Swaps in a minibinder against UPF0102 protein A3F13_00320

The target is the bacterial UPF0102 protein A3F13_00320.

Target sequence: MSVDLEKNTVVIGNLAEEDACQFLKKQGLIFVEKNFTVYDQNGKKNGEIDLIMRDGDYHVFIEVKTRSNPNYGNSLEMISKQKIARIIRTATRFLQHGDLLDNTYCRFDVIGISQSLEKPNTQTITWIKDAFQVQY

Starting binder sequence: DDESYENLTVEELKRILSFRFGDIADMLNIPVRDLADSDKDEISVPDGFEPAEYDKDTGEYITYQLALKLRKDEDGKAEVVSVKIEKLN

Predicted starting complex, target first:
């Protein structure tokens, strides 16, 4: 019964998030969690991380952008300081839950996935490592 | 060579990248923001922007590195001093 779950634990969610995860695994990263979400006291979403992986001693928090995600994927200029702070807060809560906050390195990456006009049947993946950092 | 460009606007580079690599050109907004937030008039991004093309027939990724140099123009807006697109494998 559960054997196929372990062999197929890479999931089904957004196809772009799956493609990003598979790409990063081929780059040597280890899957940790997908769509980690925190909620406020009213039960509303207060933050979300698309993908969490490990790269050596780093916990890598990954935002996945696609062209099928229109306003989110339109511009990183639209990521306000408030949204960056929310992502950082969400990642902090993840690390606190695992008792890792002072014992790990972390970074924040962005993966963009699209198809070029030159080769419309070819998927292009762009990986921006360390796209933003924690600041005071 | 034909994968090196100089003295472009950010919009011109986005058009080239959109044609070549698809709707990932907005990733340039990160180094543009970093330049705007910096006290420096210029930044270099030698290896932080690496598009990869998946070849379904071979199951392999062809990875590129975009080396960018950006500067602030007279109005404080970003412009592209140079871009080099280099195949890594």
């Amino acid at each position: 019964m559960s054997v196929d779950l372990e062999k197929n634990t890479v999931v089904i969610g957004n196809l772009a998030e799956e493609d990003a995860c598979q790409f990063l695994k081929k780059q040597g990263l280890i899957f940790v969690e997908k769509n980690f979400t925190v909620y406020d006291q009213n039960g509303k979403k207060n933050g979300e991380i698309d993908l969490i992986m490990r790269d050596g001693d780093y916990h890598v928090f990954i935002e996945v952008k696609t062209r099928s995600n229109p306003n989110y994927g339109n511009s990183l200029e639209m990521i306000s300081k408030q949204k960056i702070a929310r992502i950082i807060r969400t990642a902090t809560r993840f690390l606190q839950h695992g008792d890792l906050l002072d014992n790990t390195y972390c970074r924040f990456d962005v993966i963009g996935i699209s198809q070029s006009l030159e080769k419309p049947n070819t998927q292009t993946i762009t990986w921006i490592k360390d796209a933003f950092q924690v600041q005071y | 060579d034909d994968e090196s460009y100089e003295n472009l606007t950010v919009e011109e580079l986005k058009r080239i990248l959109s044609f070549r690599f698809g709707d990932i050109a907005d990733m340039l907004n990160i180094p543009v923001r970093d330049l705007a937030d910096s006290d420096k008039d210029e930044i270099s991004v030698p290896d932080g922007f690496e598009p990869a093309e998946y070849d379904k027939d071979t199951g392999e990724y062809i990875t590129y590195q975009l080396a960018l140099k950006l500067r602030k123009d007279e109005d404080g807006k970003a412009e592209v001093v140079s871009v080099k697109i280099e195949k890594l494998n």

All structures and binding effects described here are predicted by computation, and none has been measured.

Problem: The starting binder is the first template. Its F19 pairs backbones with target L117 and E118, F21 lies against target T124, and D23 rests on target R67. What does F19->S + F21->Y + D23->A do?

Solution: Computed binding goes down sharply, and the template stays. The variant cannot be placed reliably on the target, so its contacts are unknown. Shrinking binder F19 and D23 may remove useful contact surface, but no single swap can be blamed.

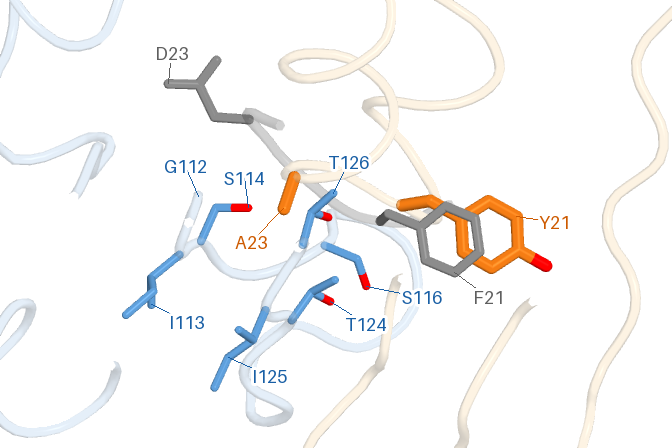
Binder swaps D23->A and F21->Y are laid onto the template's pose near target S114 and T124, with old side chains gray, new ones orange and target residues blue. The close-ups each come from a single predicted structure, whose polar contacts are dashed; the discussion ignores those that don't recur across predictions.

Problem: Binder I30, in the second helix, sits against target V110 and A131. The binder's loop residue G48 grazes target W127 through K129, and its Y54 pairs backbones with target Q123. How does I30->V + G48->W + Y54->T fare?

Solution: Predicted affinity is far lower, and the swaps are dropped. No dependable complex emerges. Valine may fall short of the nonpolar patch, or tryptophan may crowd a loop that needs glycine's flexibility.

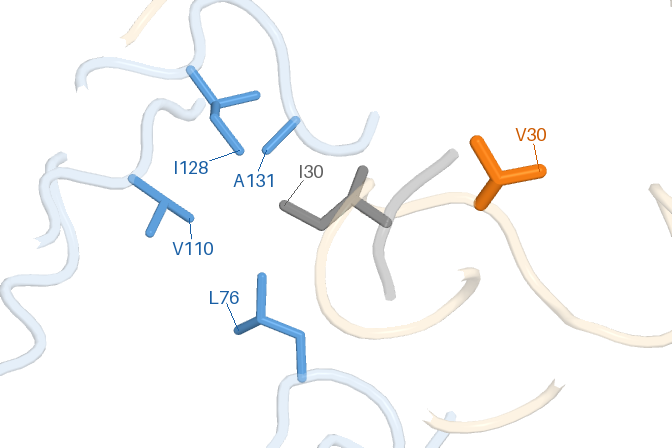
Binder I30->V is overlaid on the template's pose beside target L76, V110, I128 and A131.

Problem: R20, in the binder's first helix, forms a salt bridge with target E118 but lies near the like charge of target K119. What follows from R20->K?

Solution: Computed binding is essentially unchanged, so the template keeps arginine. The salt bridge and the nearby repulsion both disappear, while binder K20 and F19 gain backbone hydrogen bonds to target S116. The gains and losses plausibly cancel.

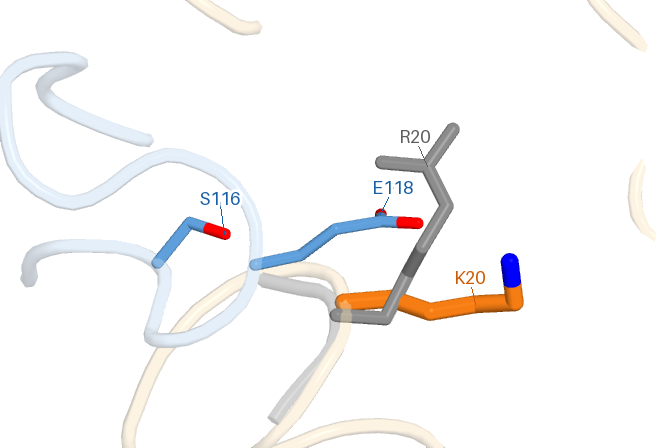
Binder R20->K appears with target S116 and E118.

Problem: Binder F19 contacts target L117 and E118, whereas binder D34, in the second helix, and D55, in the third strand, have no lasting partners. What happens with F19->R + D34->K + D55->N?

Solution: Computed binding goes up, and this variant becomes the template. Binder K34 hydrogen-bonds to the backbone of target D130, while R19 and N55 only brush the target. Binder K56 now pairs backbones with target N121, although binder R20 loses its salt bridge. Replacing an acid with a base near target D130 may help, but the round does not separate the swaps.

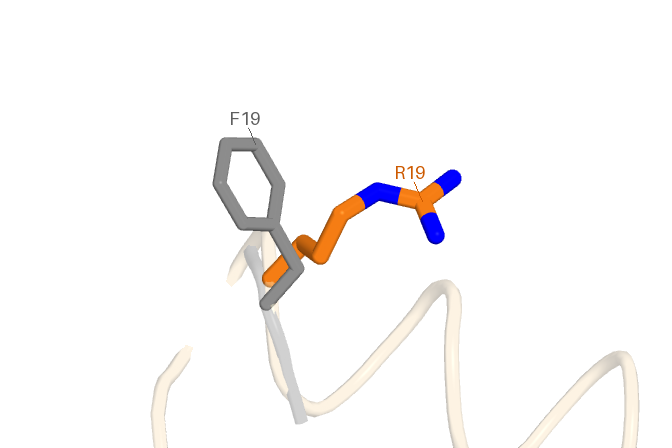
Binder F19->R is shown with the old binder laid onto the new pose and no target residue close enough to draw.

Problem: Binder D23 now forms a salt bridge with target R67. Binder R33 touches target M78 and hydrogen-bonds to the backbone of target I79, and binder Y61 leans on target F23 and K26. What comes of D23->W + R33->M + Y61->E?

Solution: Predicted affinity is much lower, leaving the template as it is. The model finds no convincing arrangement. Giving up a charge pair, a hydrogen-bond donor and an aromatic surface together probably costs too much.

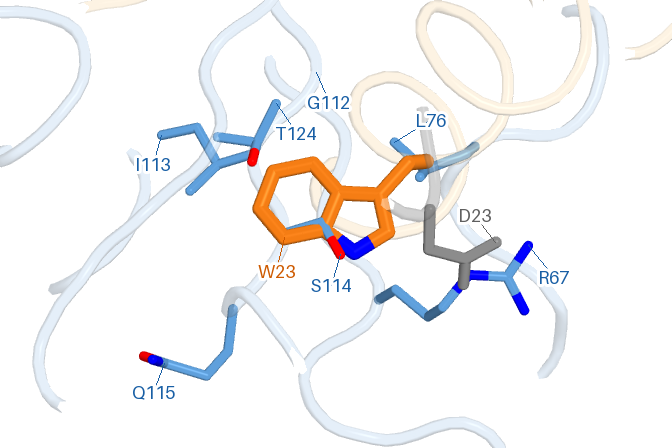
Binder D23->W is superimposed on the template's pose near target R67, L76 and S114.

Problem: M27, in the binder's second helix, nestles among target L76, G112, T126 and I128. What is the effect of M27->P?

Solution: Computed binding goes down, and methionine stays. Proline still meets target L76, T126 and I128 but misses G112, and binder I24 loses touch with target T124. The likely reasons are proline's short reach and its tendency to disturb a helix.

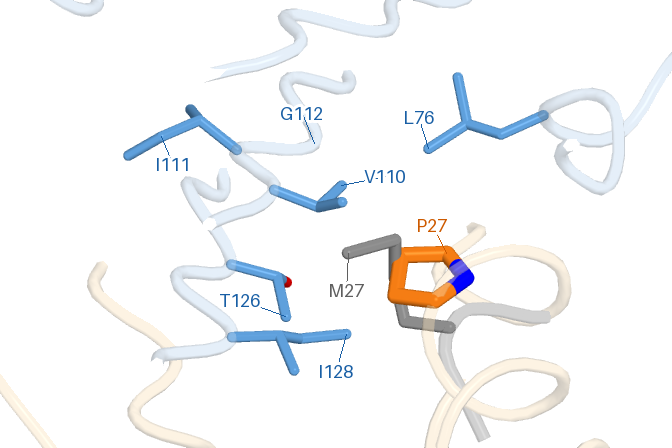
Binder M27->P is shown among target L76, G112, T126 and I128.

Problem: Binder K34 hydrogen-bonds to the backbone of target D130, and binder E53, in the third strand, forms a salt bridge with target K119. Where does K34->F + E53->K lead?

Solution: It leads to far lower predicted affinity, and neither swap is kept. The resulting pose is too uncertain to read. Phenylalanine cannot supply lysine's side-chain hydrogen bond, and binder K53 would be expected to repel target K119, so either could contribute.

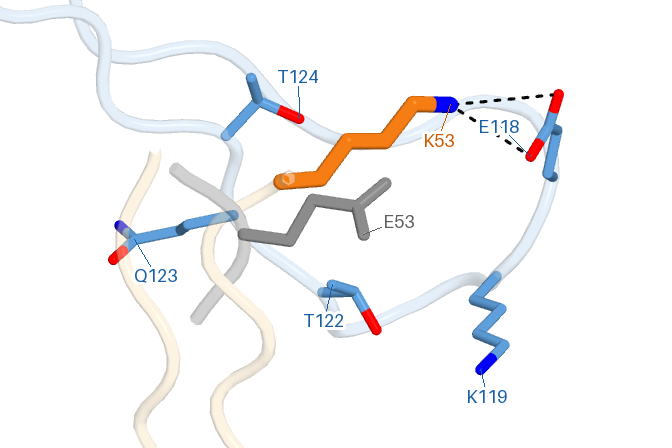
Binder E53->K appears near target E118, K119 and T124.

Problem: With binder M27 lying across target L76, G112, T126 and I128, and binder E53 paired with target K119, how does M27->Q + E53->K compare?

Solution: Computed binding goes down steeply, and the template holds. Again there is no trustworthy pose. The charge reversal shared with the previous round is a suspect, but a polar amide on a largely nonpolar patch may also hurt.

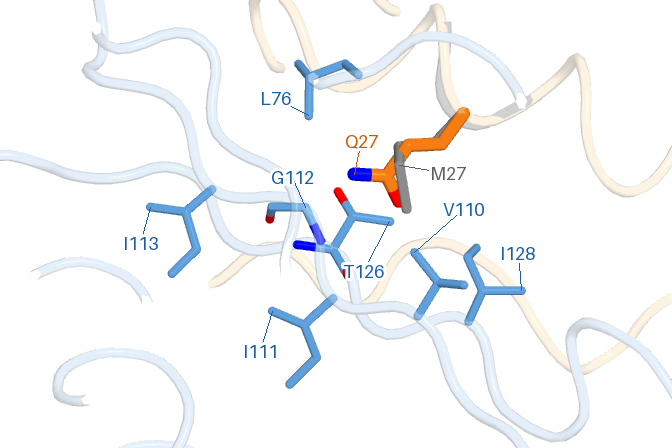
Binder M27->Q is laid onto the template's pose among target L76, V110, T126 and I128.

Problem: D26, in the binder's second helix, hydrogen-bonds to target N74 and touches target L76. P51, in its third strand, only skims target I125 and T126. What does D26->L + P51->T bring?

Solution: Predicted affinity is far higher, and both swaps enter the template. Binder L26 lies against target E77, T51 hydrogen-bonds to target T126, and binder E50 settles onto target W127. Threonine suits a strand better than proline, which may improve the fit along the target's strand. Leucine may also help by removing a negative charge near target E77, so the credit cannot be divided.

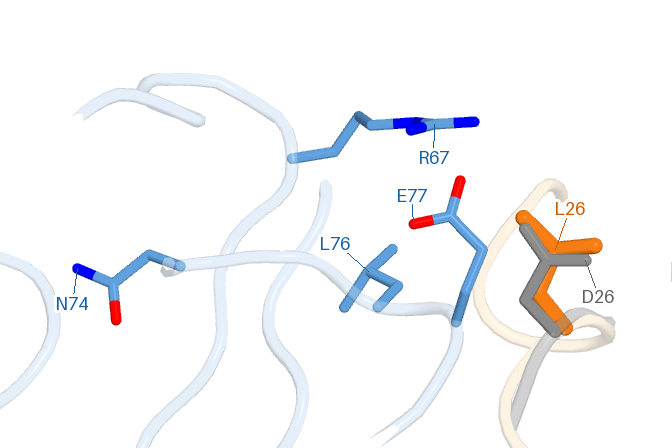
Binder D26->L is shown with target R67, N74, L76 and E77.

Problem: A52, in the binder's third strand, touches target F23 and pairs backbones with target I125. What does A52->I change?

Solution: Computed binding goes down a long way, so alanine remains. Isoleucine keeps those contacts, but binder E50 comes away from target W127. The contacts hardly explain so large an effect, though extra bulk might wedge the neighboring surfaces apart.

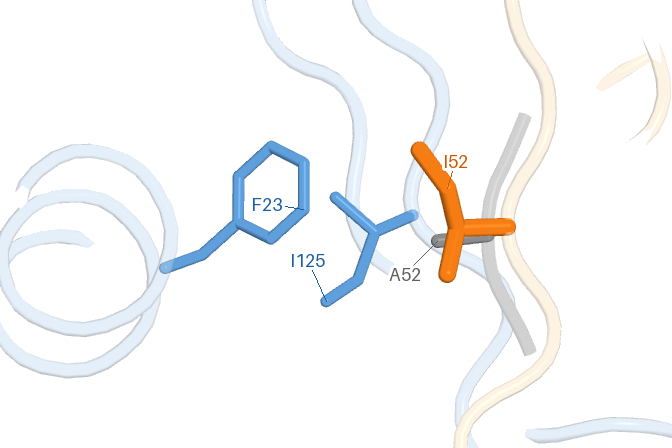
Binder A52->I sits beside target F23 and I125.

Problem: D37, in the binder's second helix, forms a salt bridge with target K81, while binder A52 meets target F23 and I125. How does D37->E + A52->L turn out?

Solution: Predicted affinity is much lower, and the pair is set aside. Binder E37 makes only glancing contact with target K81. Leucine adds packing against target I125, but binder Y61 loses target F23. Crowding at position 52 would fit the previous round, although the lost salt bridge may matter too.

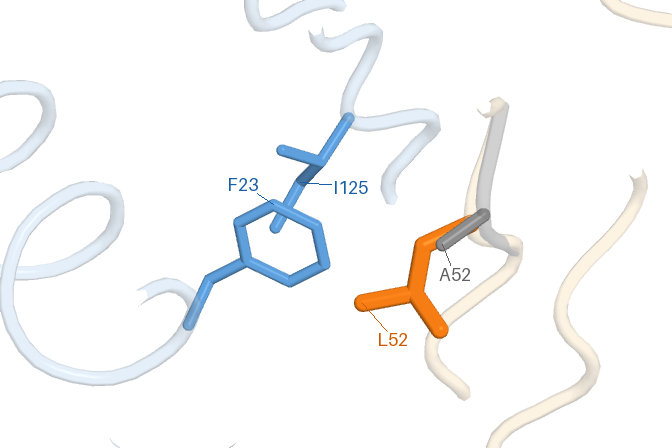
Binder A52->L is drawn with target F23 and I125.

Problem: Binder M27 currently covers target V110, G112, T126 and I128, and Y61, in the binder's fourth strand, rests against target F23 and K26. What results from M27->V + Y61->L?

Solution: Computed binding goes down heavily, and the template is retained. Valine reaches only target T126 and I128, and leucine merely grazes target Q27. Binder I24, E50 and K56 also lose packing, despite gains at F21 and L26. Both replacements seem too small for the surfaces they inherit.

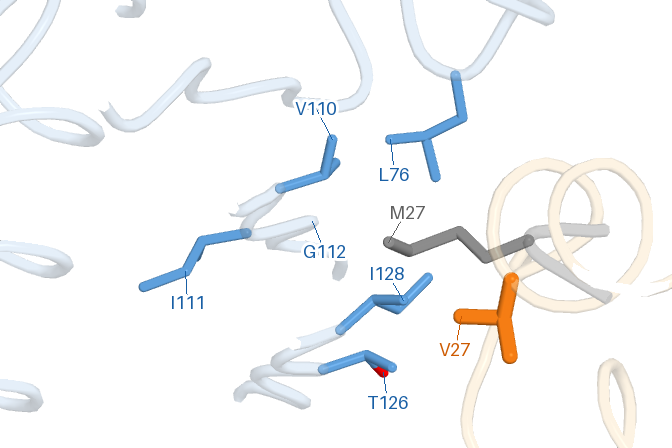
Binder M27->V is shown facing target V110, G112, T126 and I128.

Problem: N29, in the binder's second helix, lightly touches target E77, and binder A52 adjoins target F23 and I125. What about N29->V + A52->I?

Solution: Predicted affinity is far lower, and nothing carries forward. Valine gains contact with target L76 and isoleucine presses on target F23 and I125, yet binder E50 and K56 lose their packing against target W127 and N121, respectively. Since A52->I is damaging alone, it probably accounts for much of the loss.

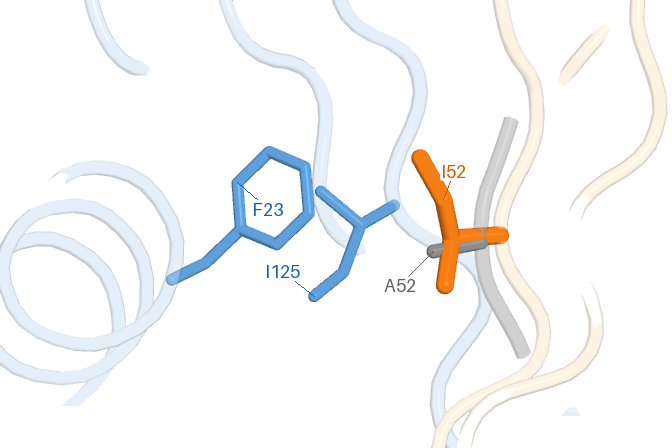
Binder A52->I is seen next to target F23 and I125.

Problem: Binder T51 hydrogen-bonds to target T126. What happens when T51->V replaces its hydroxyl with a methyl group?

Solution: Computed binding goes up, and valine joins the template. It makes only light contact with target T124, I125 and T126, so the contacts do not explain the gain. Valine's strong preference for strands, or the lower cost of removing water from it, may outweigh the lost hydrogen bond.

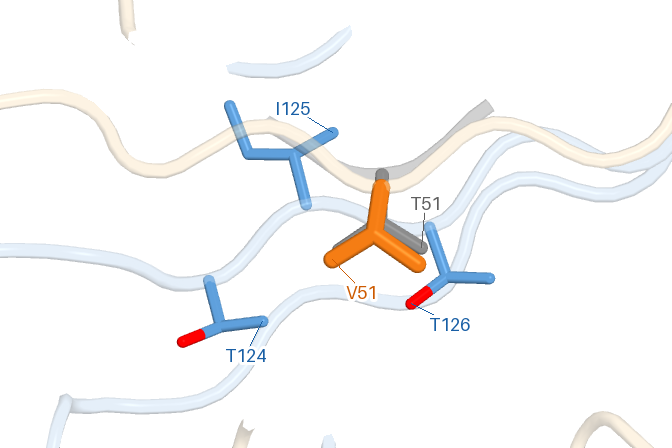
Binder T51->V lies alongside target T124, I125 and T126.

Problem: L28, in the binder's second helix, has no regular contact with the target. Binder E53 pairs with target K119, and binder Y61 lies on target F23 and K26. How does L28->F + E53->L + Y61->V perform?

Solution: Predicted affinity is much lower, and the template stands. Binder F28 stays off the target, L53 trades the salt bridge for contact with target T124, and V61 scarcely reaches the target helix. Binder Y54 and K56 find new partners, while the links from binder K34 to target D130 and from K56 to target N121 suffer. Losing the charge pair and the aromatic ring may let this end of the binder slip.

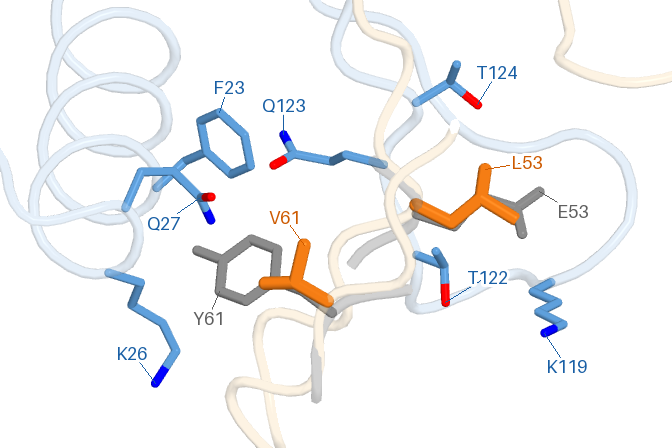
Binder E53->L and Y61->V appear with target F23, K26, K119 and T124.

Problem: Binder M27 spans target L76, V110, G112, T126 and I128, and binder A52 sits by target F23 and I125. What is the outcome of M27->Q + A52->Y?

Solution: Computed binding goes down sharply, and both swaps are discarded. Glutamine hydrogen-bonds to target T126 but gives up target L76, V110 and G112. Tyrosine spreads over target F23, I125 and W127, while binder E50 loses its packing against W127 and its salt bridge to target K129. Binder K34 also loses its salt bridge to target D130. Poorer nonpolar coverage and crowding along the strand are both plausible causes.

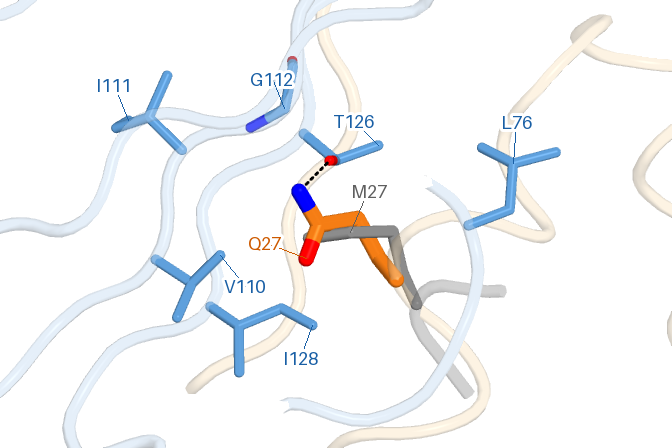
Binder M27->Q is shown with target L76, V110, G112, T126 and I128.

The best design overall is the template made by T51->V. It differs from the start by F19->R + D26->L + D34->K + P51->V + D55->N, its predicted affinity is far higher, and its interface is modelled with confidence.

Final binder sequence: DDESYENLTVEELKRILSRRFGDIALMLNIPVRKLADSDKDEISVPDGFEVAEYNKDTGEYITYQLALKLRKDEDGKAEVVSVKIEKLN

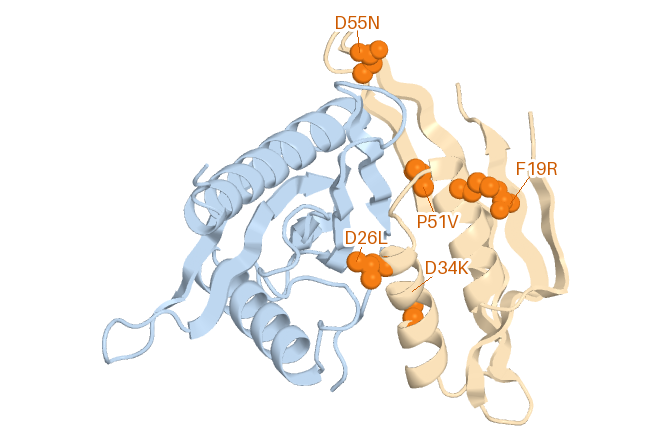
The whole final complex is shown with the target pale blue, the binder pale orange and the side chains that differ from the start as orange spheres.

The predictions favor a binder that covers the target's patch around L76, V110, T126 and I128 with nonpolar side chains, here binder I24, L26, M27, I30 and F49. Long, flexible methionine suits position 27. They also favor backbone pairing from binder G48, E50, A52, Y54 and K56 along target N121 through K129, with valine at binder position 51 and a small alanine at 52.

Around this core, the favored design keeps aromatic Y61 against target F23 and K26 and matches charges: binder D23 with target R67, binder K34 with target D130, binder E50 with target K129, and binder E53 with target K119. The clearest things to avoid in the binder are bulk at 52 and proline at 27. Short or polar residues at 27, loss of the acid at 53 and loss of the ring at 61 also accompany much lower predicted affinity, though those swaps appear only in combination with others.